Biochemist: The target is an Acinetobacter surface-adhesin protein E-like domain-containing protein: MKGIILISSLLISNLCFGTDWVEVQNKEGNSVQVDMDSVQSISNQKKLAWMRAMKNEDGDLIKSTMHVEVDCSKKTFKNKELIIKTNEEVVFQNSKMNNKTYNPKPDSGAWLILKTLCT

The starting design is an 84-residue minibinder: QIFFEDESFQNFLKEVLKNYREIKKEIRKAVREAKKKGASREEQLKLAKELLKAFNKLLKKKMAPFGPQISPTVVEKVFAEEEE

Here is the predicted structure of the unmutated complex.
């Protein structure tokens, strides 16, 4: 009994470290979110995070999820991985994105994520 | 490229969904035909994987800059649906 309880306690503790998707924008049902629990500081000015966009199109829920490196000093993103799901089915995944630097447009969903992460 | 609102990303997303549905249909058709001819499940799986590999090779030429791969989960999905 004590060994089972200890294992269960460890599992419960791990389950308490869930995701925290915060919506930064919603335009006409297109939601842009960032997972605040995924944020890792690489340096004083650089962070890793998971972000996503979700929308309904023709009865399908489409999620586009990205793992990004944010540079708070340059106000730029690098996309490291892209995952696309439709109705929870993975339809595309590329973990070797070209790491091209992106400068988000003012007031875009990506810009709002930048402001959220780089406060 | 972080472009959820960007027209180029939206066009890419539409292309990904279209290609996913196309290869899923093609794999299902090929697997059903092979099954009718007495192919084993192992032979059916090999055929599905070879079709996906060939399809992704063609997509790689068409879908820069995003690096085009339809997920191998499409094979698993086809076989799950065939057992239903």

How does it sit?

Structural biologist: Its opening loop and first helix lie against the target's strands, with further contacts from a later loop and the third helix. All structures and binding effects here are computed predictions, with no experimental measurement behind them.

Biochemist: Binder Tyr20, in the first helix, hydrogen-bonds to target Glu89 and rests against it and Val91. What does Y20I do?

Structural biologist: It is expected to reduce affinity, so the starting design remains the incumbent, our best so far. Isoleucine keeps target Val91 but lacks tyrosine's reach and hydroxyl, probably explaining the loss of Glu89.

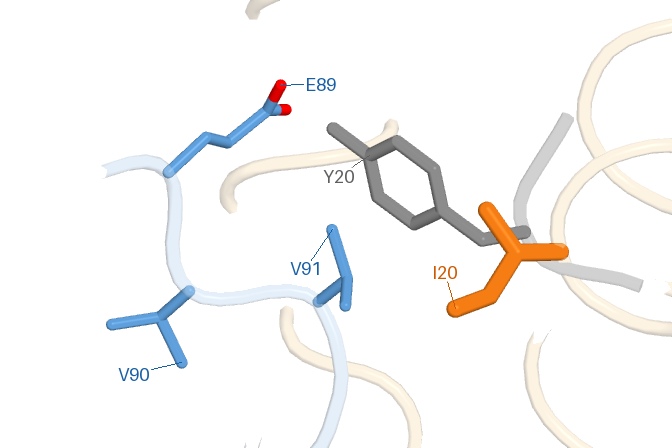
Y20I beside target Glu89 and Val91, with the old side chain gray, the new one orange and target residues blue. In every panel, a dashed line is a polar contact in that particular model; the text goes by what most predictions agree on, which may be fewer bonds.

Biochemist: And F3S, where the binder's opening loop leans on target Tyr102?

Structural biologist: Predicted affinity is essentially unchanged, and the incumbent stays. Serine only grazes Tyr102, suggesting that this ring contact contributes little here.

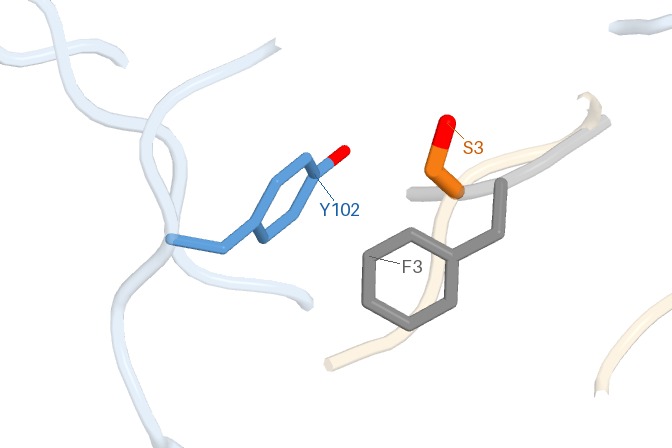
F3S beside target Tyr102.

Biochemist: L17I alters a first-helix residue lying against target Ile62 and Thr86. How does that candidate fare?

Structural biologist: It is expected to enhance affinity and becomes the incumbent. Isoleucine keeps both partners, while target Ile84 trades binder Val16 for Phe12. The different branching may adjust how the helix sits.

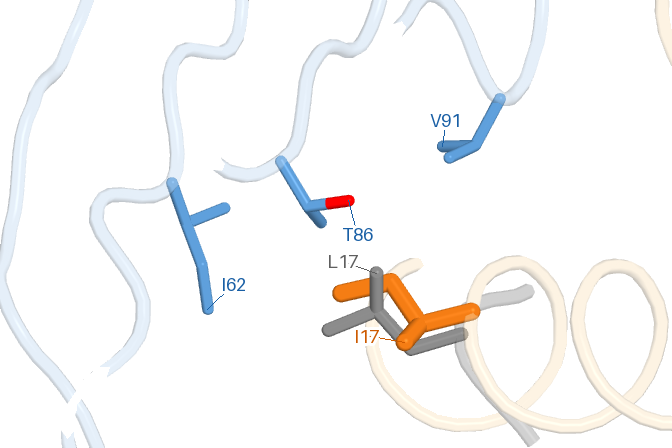
L17I with target Ile62, Thr86 and Val91.

Biochemist: Binder loop residue Glu5 touches target Ser108 and hydrogen-bonds to the backbone of Gly109 and Ala110. What about E5K?

Structural biologist: That swap is expected to reduce affinity sharply and is dropped. Lysine loses those bonds and merely brushes target Lys27. Glutamate probably accepts hydrogen bonds from backbone amides at the start of a target helix, which lysine's side chain cannot do.

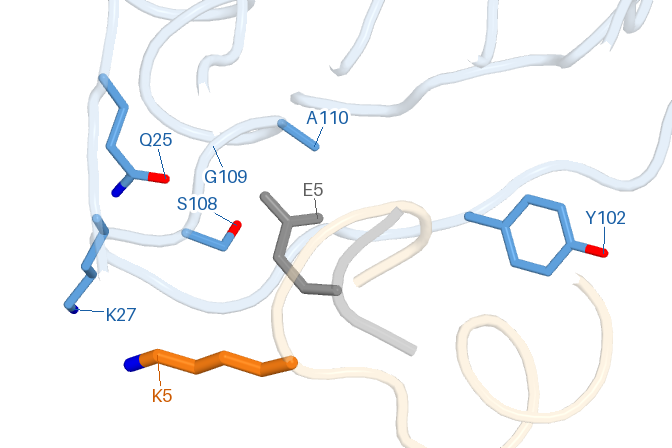
E5K with target Lys27, Ser108, Gly109 and Ala110.

Biochemist: In the same loop, Ile2 skims target Met66, Asn79 and Met97. What follows from I2F?

Structural biologist: Enhanced affinity is expected, so it carries forward. Phenylalanine lightly touches target Met66, Leu82, Met97 and Tyr102, and binder Asp6 gains a salt bridge to target Lys105. The ring may resettle the loop, though such faint contacts leave the cause uncertain.

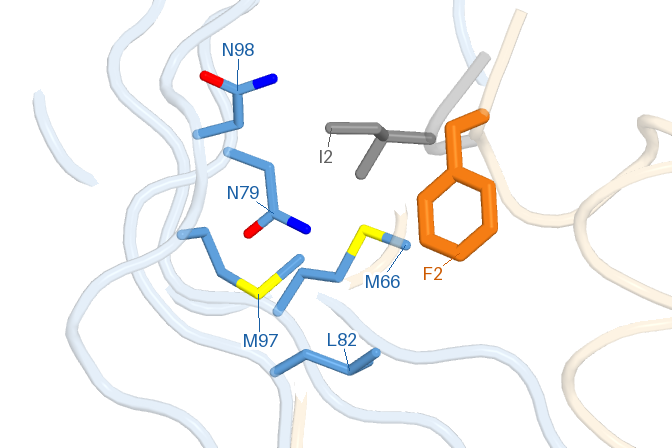
I2F among target Met66, Asn79, Leu82 and Met97.

Biochemist: Nearby, binder Phe4 nestles among target Met51, Arg52, Ala53, Ser64 and Met66. How does F4M compare?

Structural biologist: It is expected to reduce affinity, so Phe4 stays. Methionine holds only target Ala53 and Met66. A flexible chain probably fills this site less well than a broad ring.

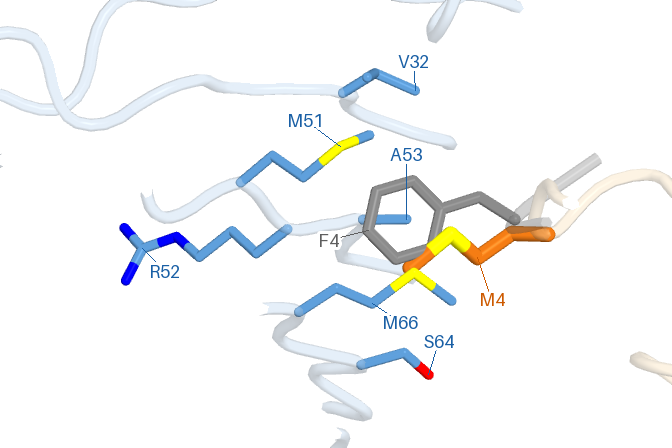
F4M among target Met51, Arg52, Ala53, Ser64 and Met66.

Biochemist: Consider S71H+K77V. Binder Ser71, in the later loop, grazes target Val90, Val91 and Phe92, while third-helix Lys77 lies against target Glu89.

Structural biologist: Together they are expected to enhance affinity, and both are kept. His71 contacts target Val90, hydrogen-bonds to Gln93 and pairs backbone to backbone with Val91. Binder Val77 still meets target Glu89. Histidine's contacts could explain the gain, but this candidate cannot separate the swaps.

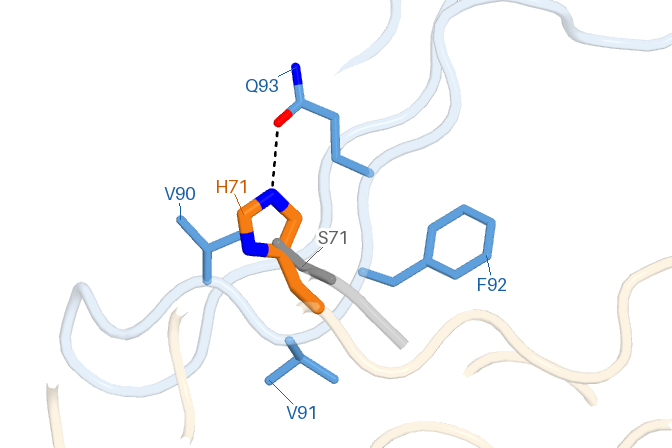
S71H beside target Val90, Val91, Phe92 and Gln93.

Biochemist: With binder His71 engaging target Val90, Val91 and Gln93, what does H71E do?

Structural biologist: Reduced affinity is expected, and histidine remains. Glutamate only skims target Gln93 and Asn94, and the backbone bond disappears, suggesting a looser hold on the strand.

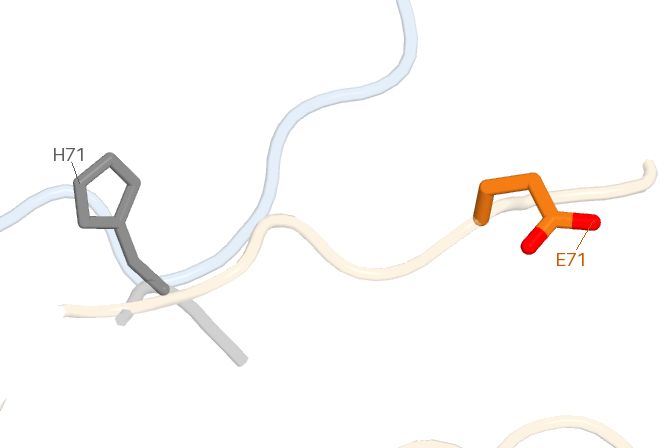
H71E, with the old binder laid onto the new pose.

Biochemist: Binder Asn19, in the first helix, has no steady target partner. What about N19A?

Structural biologist: This swap is expected to enhance affinity and joins the incumbent. Alanine has no steady partner either, but binder Ile17 shifts from target Thr86 to Ile84, and binder Tyr20 picks up Thr86. Alanine's preference for helices may help indirectly.

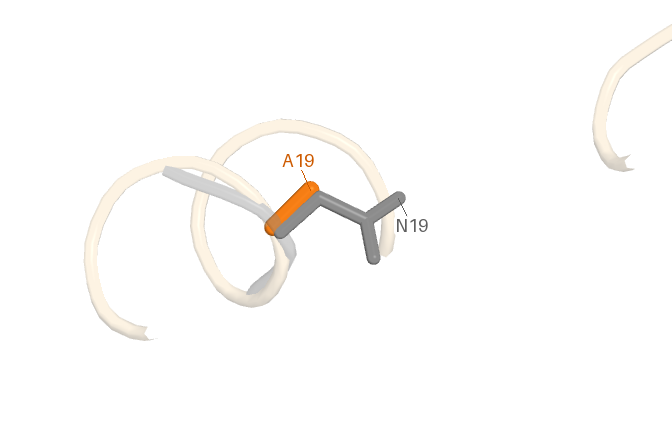
N19A, with no target residue close enough to draw.

Biochemist: Binder Tyr20 now touches target Thr86 and Val91 and hydrogen-bonds to Glu89. How does Y20L fare?

Structural biologist: It is expected to reduce affinity greatly, so tyrosine stays. Like isoleucine, leucine retains only target Val91. Hydrophobicity alone seems insufficient here.

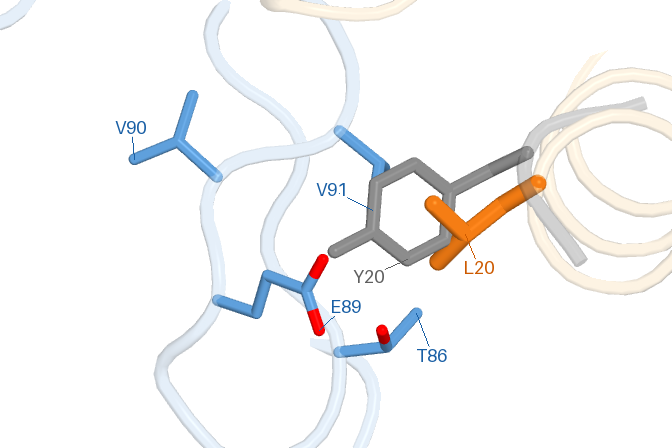
Y20L with target Thr86, Glu89 and Val91.

Biochemist: What of P68R, at a binder loop proline resting on target Phe92?

Structural biologist: A large reduction in affinity is expected, and the incumbent stands. Arginine scarcely meets Phe92. Proline probably supplies both a compact nonpolar surface and a useful restraint on the loop.

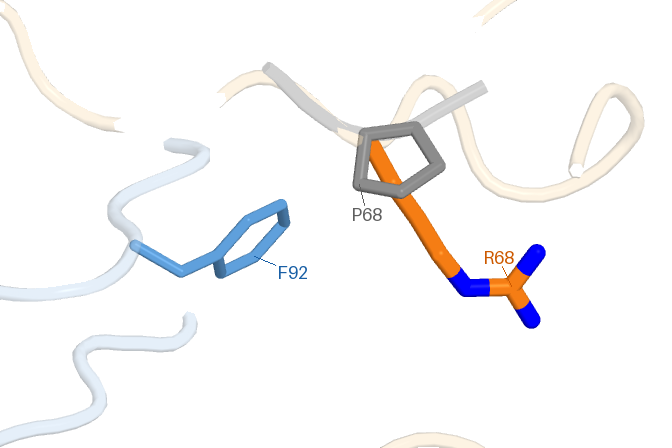
P68R beside target Phe92.

Biochemist: Lys24, in the binder's first helix, forms a salt bridge with target Glu89. What happens with K24Y?

Structural biologist: It is expected to reduce affinity markedly and is set aside. Tyrosine finds no steady partner, and neighboring helix contacts shift. Losing the charge pair is the likely cost.

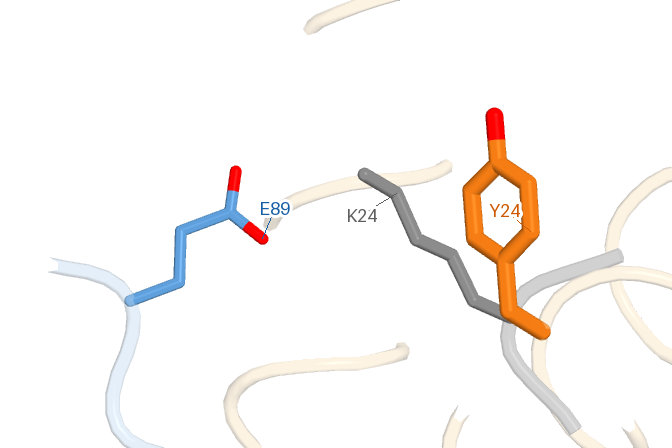
K24Y beside target Glu89.

Biochemist: And Y20R, replacing the binder tyrosine that meets target Thr86, Glu89 and Val91?

Structural biologist: This candidate is expected to reduce affinity steeply, so tyrosine is retained. Arginine keeps target Val91 and forms a salt bridge with Glu89, but binder Lys24 loses its own bridge. Arginine may simply displace lysine while giving up the ring's packing.

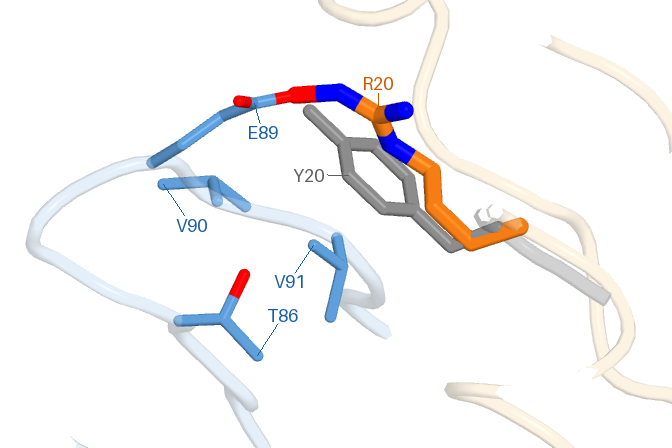
Y20R with target Thr86, Glu89 and Val91.

Biochemist: Binder loop residue Gln69 just brushes target Val91 and Phe92. What does Q69I bring?

Structural biologist: An expected reduction in affinity, leaving the incumbent in place. Isoleucine brushes the same residues, so the contacts don't explain it.

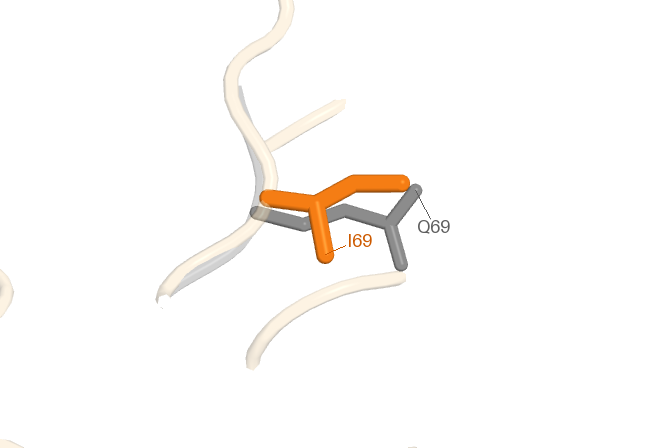
Q69I, with no target residue near enough to show.

Biochemist: F9R changes a first-helix ring seated on target Ser64, Met66 and Leu82. What is predicted?

Structural biologist: The swap is expected to reduce affinity severely and is discarded. Arginine leaves that patch and only grazes target Tyr102, while the binder's opening loop rearranges its contacts. A charge probably suits this largely nonpolar surface poorly.

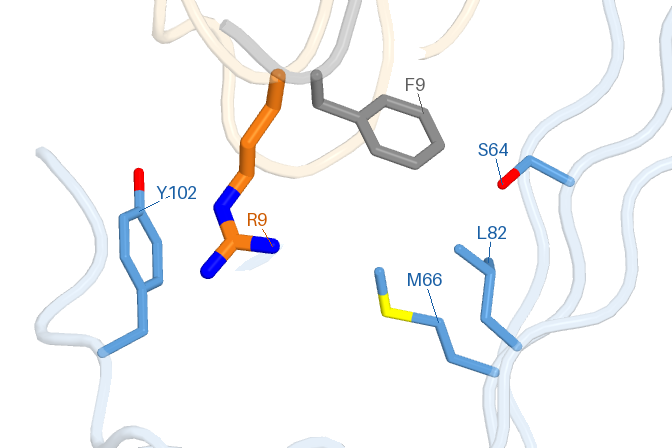
F9R with target Ser64, Met66, Leu82 and Tyr102.

Biochemist: In the incumbent, His71 lies against target Val90 and shares a backbone hydrogen bond with Val91. What about H71T?

Structural biologist: Strongly reduced affinity is expected, so histidine stays. Threonine touches target Gln93 but loses both interactions. As with glutamate, the loop seems less able to pair with the strand.

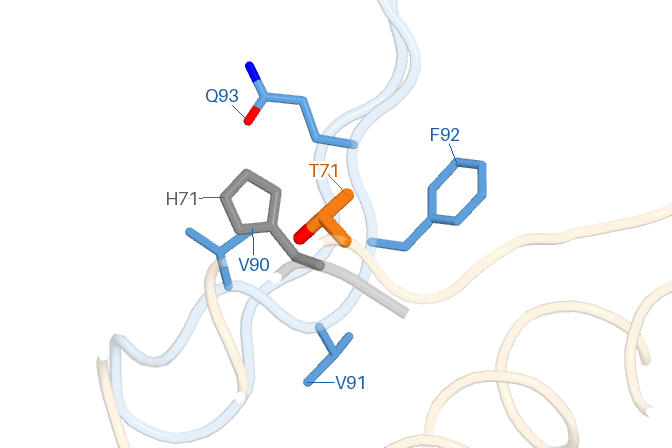
H71T beside target Val90, Val91 and Gln93.

Biochemist: Which design is best overall?

Structural biologist: The one carrying I2F+L17I+N19A+S71H+K77V: QFFFEDESFQNFLKEVIKAYREIKKEIRKAVREAKKKGASREEQLKLAKELLKAFNKLLKKKMAPFGPQIHPTVVEVVFAEEEE

Together these swaps are expected to enhance affinity greatly over the start, and the interface is confidently predicted.

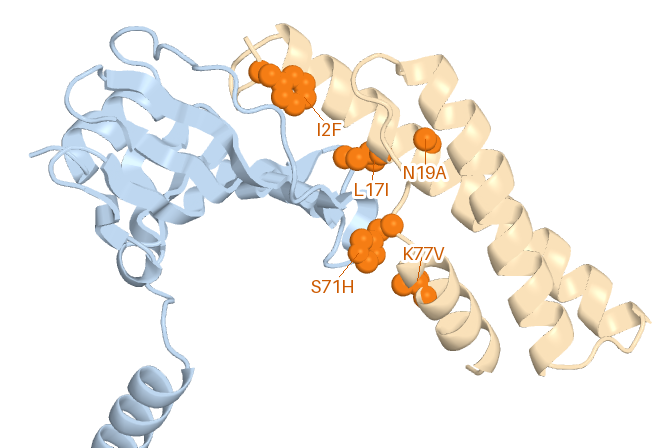
The final complex, with the target pale blue, the binder pale orange and side chains differing from the start as orange spheres.

Biochemist: What does this target want from a binder?

Structural biologist: The predictions favor hydrophobic coverage of its strands. Binder Phe4 and Phe9 put rings around target Met66, with binder Phe2 nearby on target Met97. Binder Phe12, Leu13, Val16 and Ile17 cover target Ile62, Ile84, Val91 and Phe92, and binder Pro68 also rests on that phenylalanine.

Around this patch, they favor specific polar partners. Binder Tyr20 offers a ring and a hydrogen bond to target Glu89, binder Lys24 complements that same glutamate's charge, and binder His71 pairs its backbone with target Val91. They also prefer glutamate to lysine at binder position 5, although its backbone bonds are not evident in the final model, and alanine at 19, off the contact surface.

They argue against aliphatic residues or arginine at 20, arginine at 9 or 68, methionine at 4, tyrosine at 24, isoleucine at 69, and glutamate or threonine at 71.